Q: The target is the DNA-binding transcriptional regulator ModE from Eubacteriales, possibly a single domain of it.

Target sequence: MFPHIKVELRAEDKFFGPGVCELLELIEQTGSLQSACMEMGLSYSKGSRMLRGIERQLGVSAVHRWTGGAGGGGAELTREGKLLIENYRYMTAEIEKYTETAFDKYFGGDWLNRE

Starting minibinder: MRYRRVRGDLMIIFREKSPSGKISVFVFAANEKAYERVKKLLEDNKVKFLAKDGVVYLLTNNEEVIRKLEELA

All structures and binding outcomes here are computed predictions, not measurements.

The first design carries P19K and K52R. How does it fare?

A: It is a better predicted binder and becomes the parent sequence. Loop residue Pro19 only grazes the target, whereas Lys19 rests against target Met40 and makes a backbone hydrogen bond to target Glu22, plausibly because lysine has the backbone NH that proline lacks. Strand position 52 stays against target Tyr90. Neither substitution can be credited alone.

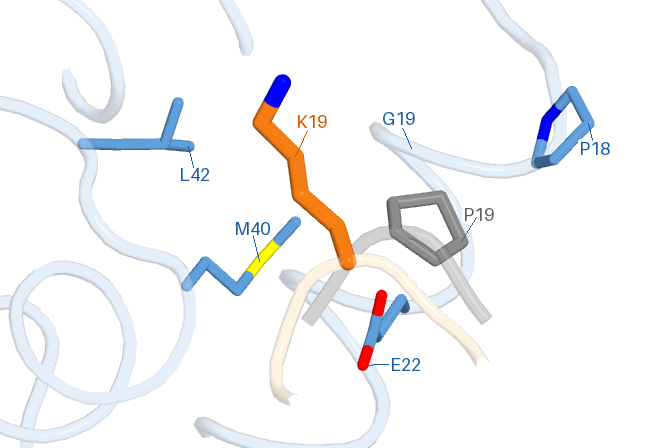
P19K near target Glu22 and Met40, with the old side chain gray, the new one orange and target residues blue. The close-ups each come from a single predicted structure, whose polar contacts are dashed; only those that persist from model to model count as bonds in the text.

Q: What about R52K with Y57V?

A: The predicted effect is strongly negative, with no reliable placement of the binder. In the parent sequence, strand residue Tyr57 lies against target Glu25 and Arg89 and hydrogen-bonds to both. Valine lacks that reach and hydroxyl, making it the likelier cause, since the starting design tolerates Lys52.

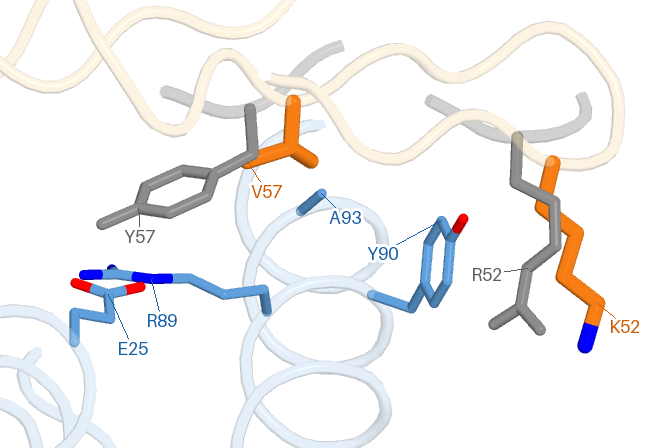
Y57V and R52K with target Glu25, Arg89 and Tyr90.

Q: And E16A with L59R?

A: This design falls far behind in the prediction, and its docking is uncertain. Alanine cannot keep loop residue Glu16's hydrogen bond to target His4, while arginine puts a long, charged chain where strand residue Leu59 fits against target Glu25 and Leu26. Either could be responsible.

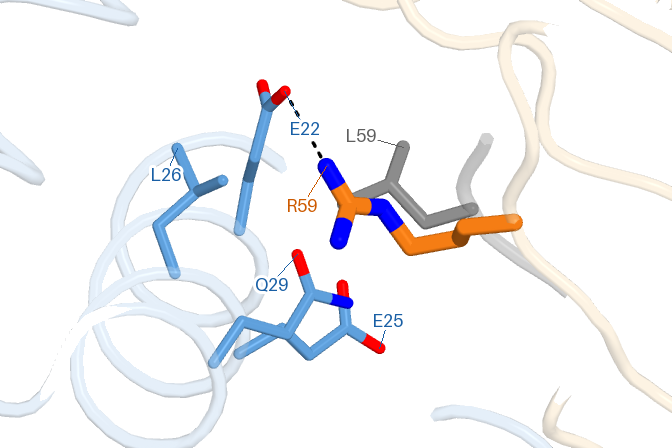
L59R with target Glu22, Glu25, Leu26 and Gln29.

Q: How do E16Q, K48L and A51M do together?

A: They are predicted to diminish binding. Gln16 loses the hold on target His4, although Leu48, in a loop, settles against target Gln29. Strand position 51 keeps its backbone hydrogen bond to target Tyr90. The lost histidine contact may matter, but the effects cannot be separated.

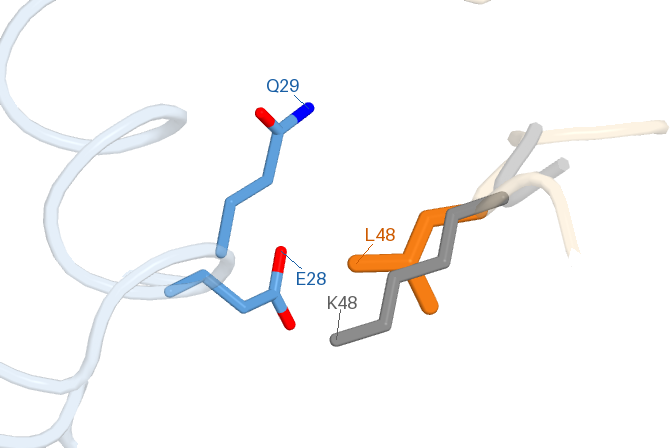
K48L beside target Glu28 and Gln29.

Q: What does F26Y do?

A: It is predicted to boost binding, giving a new parent sequence. This strand residue's ring already lies on the target helix at Thr92 and Ala93. Tyrosine preserves that fit, touches target Glu96 and hydrogen-bonds to target Arg89, so the added hydroxyl probably explains the gain.

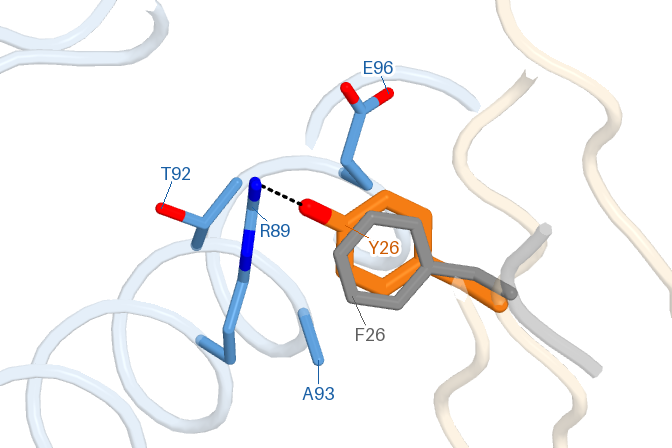
F26Y with target Arg89, Thr92, Ala93 and Glu96.

Q: What happens with E16K, S18R and Y57R?

A: The design is a much poorer predicted binder, with no dependable binding arrangement. The substitutions replace hydrogen-bond partners of target His4, Glu22, and the Glu25–Arg89 pair, respectively. Arg57 might also repel target Arg89, though the causes remain entangled.

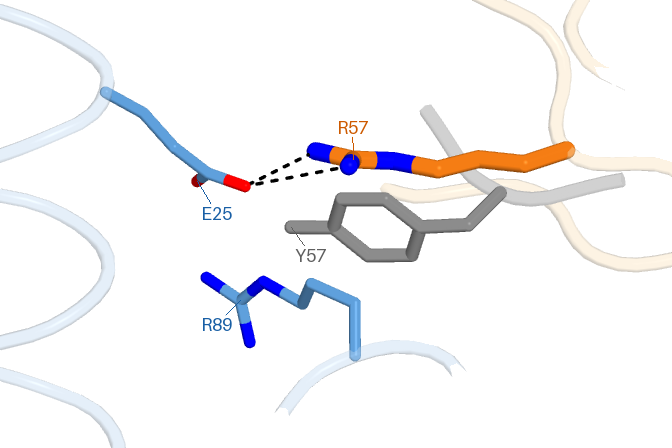
Y57R with target Glu25 and Arg89.

Q: How about Y3R, R5V and K22R?

A: This design comes out ahead in the prediction and takes over as the parent sequence. Strand positions 3 and 5 make no lasting target contact before or after. Loop residue Arg22 keeps lysine's contact with target Leu26 and salt bridge to target Glu39, but drops a hydrogen bond to target Gln29. The gain may be indirect: binder Arg2 now touches target Pro3 and hydrogen-bonds to the backbone of target Glu96.

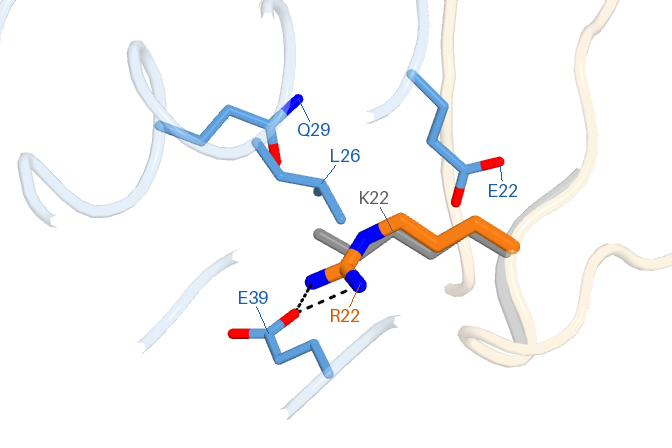
K22R with target Leu26, Gln29 and Glu39.

Q: What follows from R15Q and Y26F?

A: The predicted effect is negative. Loop residue Arg15 forms a salt bridge with target Glu96 and a hydrogen bond to the backbone of target Ile5; neutral glutamine manages only a hydrogen bond to Glu96. Phe26 also gives up the bond to target Arg89. Both losses plausibly contribute.

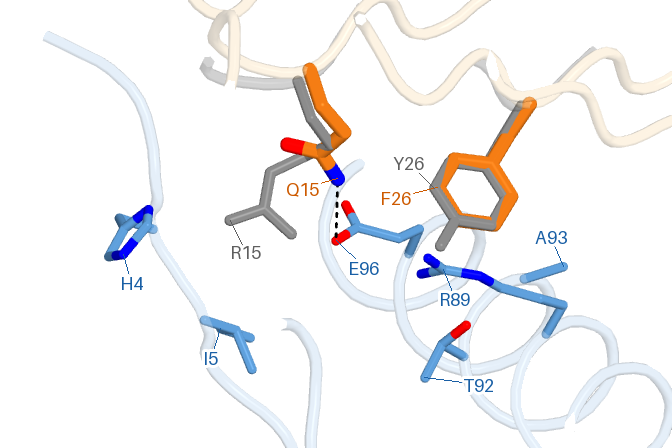
Y26F and R15Q with target Ile5, Arg89 and Glu96.

Q: And R2Q, S20N and S24Q?

A: They are predicted to diminish binding sharply. Near the binder's N-terminus, Gln2 hydrogen-bonds to target Glu100 but lacks arginine's salt bridges to that residue and target Glu96. In the loop, Asn20 loses serine's hydrogen bond to target Glu22 and contact with target Met40. Strand position 24 stays peripheral, so the first two substitutions look more influential.

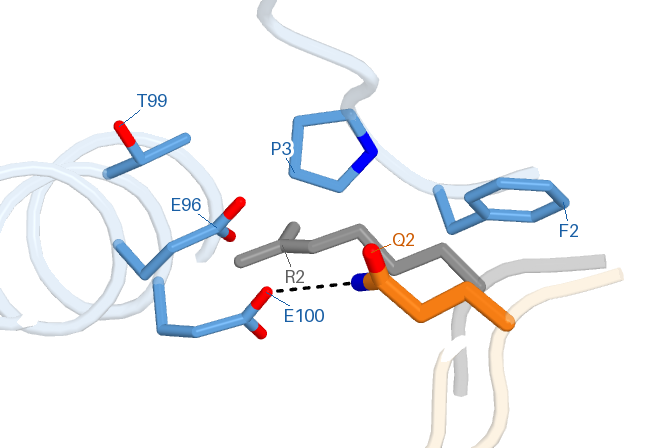
R2Q with target Phe2, Pro3, Glu96 and Glu100.

Q: What does R2N do alone?

A: It makes a poorer predicted binder. Asparagine still meets target Phe2, but loses target Pro3, both salt bridges and the hydrogen bond to the target backbone. This acidic patch seems to prefer a long, positive side chain.

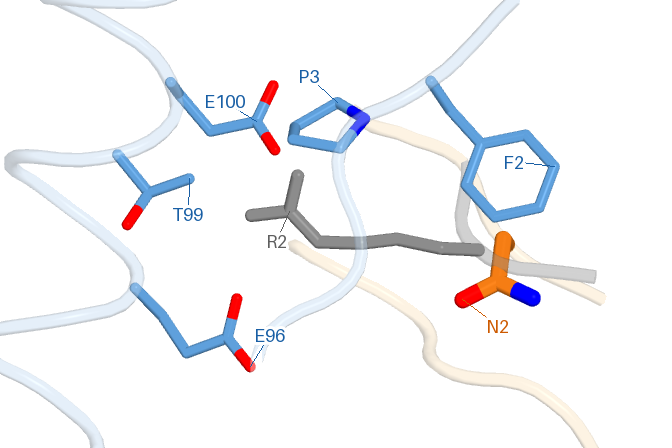
R2N with target Phe2, Pro3, Glu96 and Glu100.

Q: How does A51L fare?

A: It comes out far behind in the prediction. The backbone hydrogen bond to target Tyr90 survives, although binder Arg2 loses its bond to the target backbone. The contacts hardly explain so large a drop; extra bulk may disturb the strand.

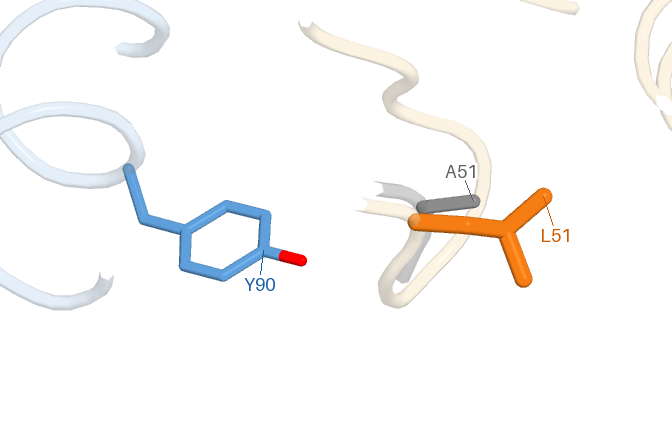
A51L beside target Tyr90.

Q: And Y26L?

A: Leucine is predicted to diminish binding. It still touches target Ala93 and Glu96, but loses target Thr92 and the hydrogen bond to target Arg89. As with phenylalanine, a purely hydrophobic side chain appears to serve this partly polar surface less well.

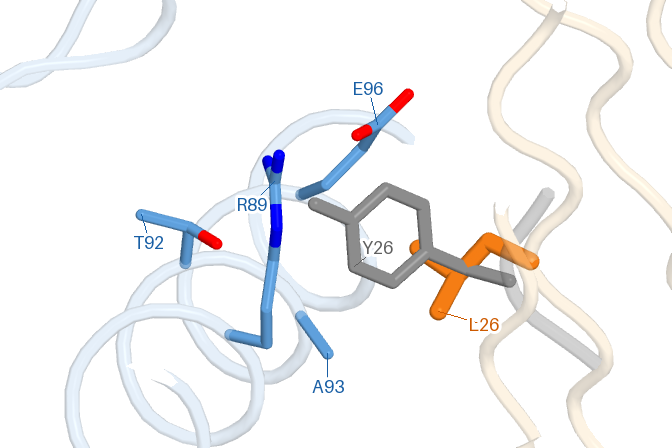
Y26L with target Arg89, Thr92, Ala93 and Glu96.

Q: What about R22V, F28T and R52N?

A: The predicted effect is heavily negative, leaving the binder's position unresolved. Valine cannot form a salt bridge with target Glu39, threonine removes the strand's ring from target Ala93 and Lys97, and asparagine offers target Tyr90 a shorter chain. Their individual costs are unknown.

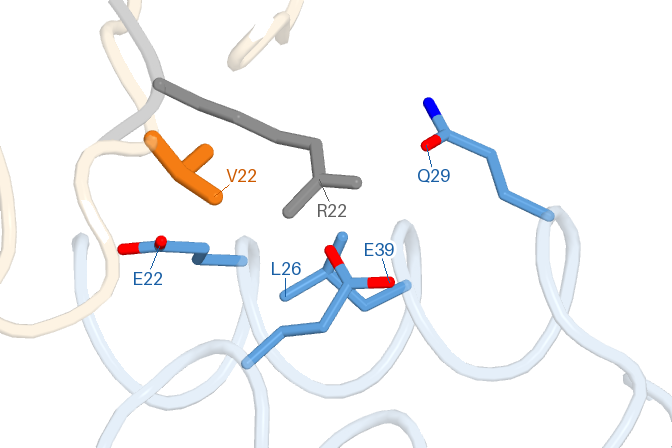
R22V with target Leu26 and Glu39.

Q: How do R2K and L50K compare?

A: The pair comes out behind in the prediction. Lys2 keeps both salt bridges, but strand residue Lys50 loses leucine's snug fit against target Glu86 and Arg89. Binder Lys48 also loses its salt bridge to target Glu28. That points toward position 50, without isolating it.

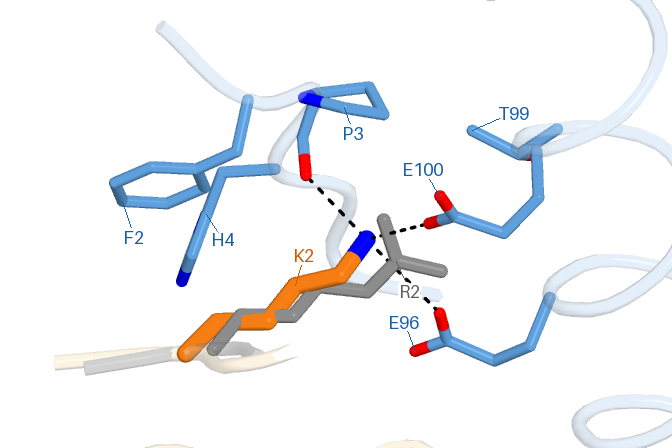
R2K with target Pro3, Glu96 and Glu100.

Q: What does R15V do?

A: It yields a far poorer predicted binder. Short, uncharged valine has no persistent target contact, forfeiting arginine's links to target Ile5 and Glu96. Binder Arg2 also leaves target Phe2 and Pro3, suggesting that Arg15 helps position this end of the interface.

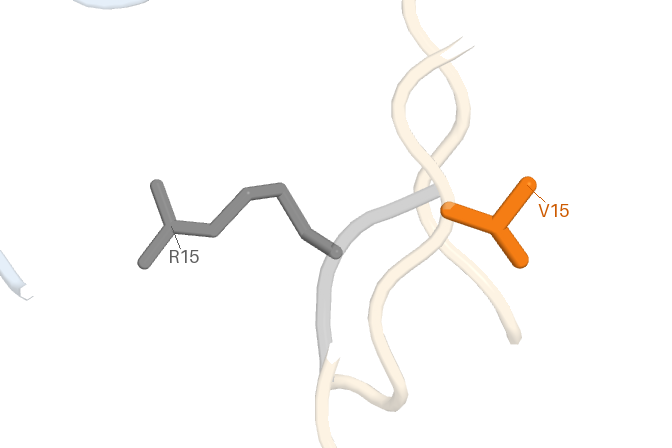
R15V, with the old binder overlaid on the new pose and no target residue near enough to draw.

Q: And S20E with R52Y?

A: They are predicted to diminish binding greatly. Tyr52 stays against target Tyr90, but Glu20 only brushes target Glu39, and binder positions 18 and 20 both lose their hydrogen bonds to target Glu22. Repulsion among the glutamates is a plausible cause, though R52Y may contribute.

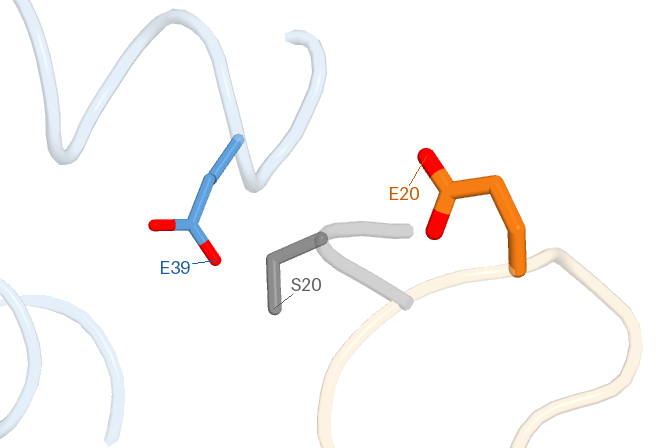
S20E near target Glu39, with the old binder overlaid on the new pose.

Q: What about R52K with L59R?

A: The design lands far behind in the prediction. Lys52 remains against target Tyr90, and Arg59 gains salt bridges to target Glu22 and Glu25. However, Arg59 sits near the like charge of target Arg89, while binder Tyr26 and Tyr57 lose hydrogen bonds to target Arg89 and Glu25, respectively. Disrupting this network may outweigh the new pairings.

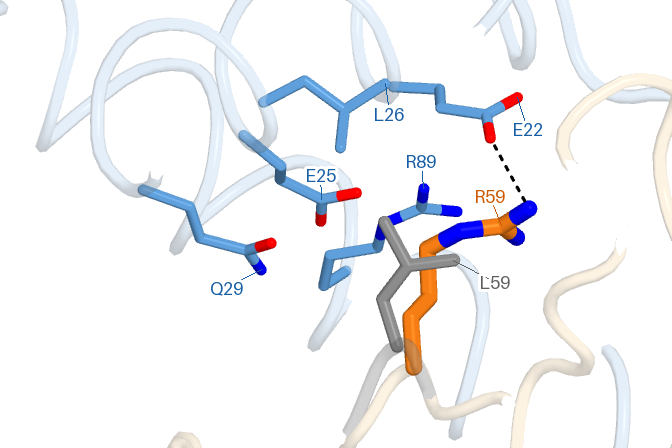
L59R with target Glu22, Glu25 and Arg89.

Q: How does I13N fare?

A: Its predicted effect is strongly negative. Strand residue Ile13 lies against target Glu100; asparagine trades that for a hydrogen bond to target Glu96, and binder Arg2 loses its bond to that residue's backbone. Hydrophobic bulk, which also suits a strand, seems more valuable here.

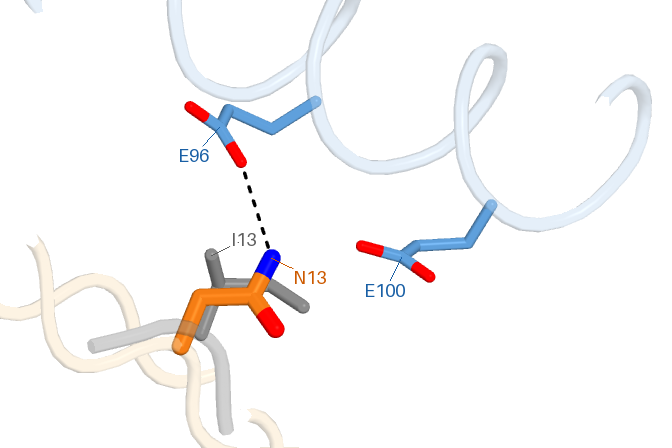
I13N with target Glu96 and Glu100.

Q: Which design is best overall?

A: The seventh, carrying Y3R, R5V, P19K, K22R, F26Y and K52R. It is a far better predicted binder than the start, with a confidently modelled interface.

Final sequence: MRRRVVRGDLMIIFREKSKSGRISVYVFAANEKAYERVKKLLEDNKVKFLARDGVVYLLTNNEEVIRKLEELA

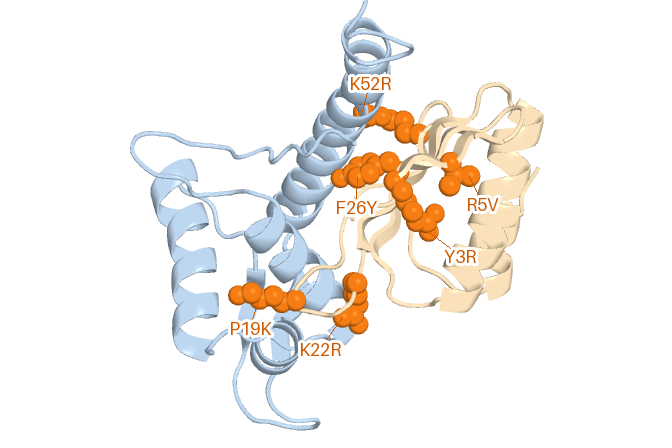
The final complex, with the target pale blue, the binder pale orange and side chains that differ from the start as orange spheres.

Q: What does this target want from a binder?

A: The predictions favor long, positive side chains at binder positions 2 and 15, facing the acidic patch of target Glu96 and Glu100, with hydrophobic Ile13 alongside. In the center, they favor tyrosines at 26 and 57, combining ring contacts with hydrogen bonds to target Arg89 and, for Tyr57, target Glu25. Small Ala51 is preferred to leucine beside target Tyr90.

Less certainly, since the evidence comes from combined substitutions, they favor binder Ser18 and Ser20 by target Glu22, a positive residue at 22 for target Glu39, aromatic Phe28, and leucines at 50 and 59.

They disfavor shortening and neutralizing Arg2 or Arg15, removing the tyrosine hydroxyls, placing an acid at 20 or crowding target Arg89 with positive charge. A new hydrogen bond or salt bridge may not repay the fit it displaces.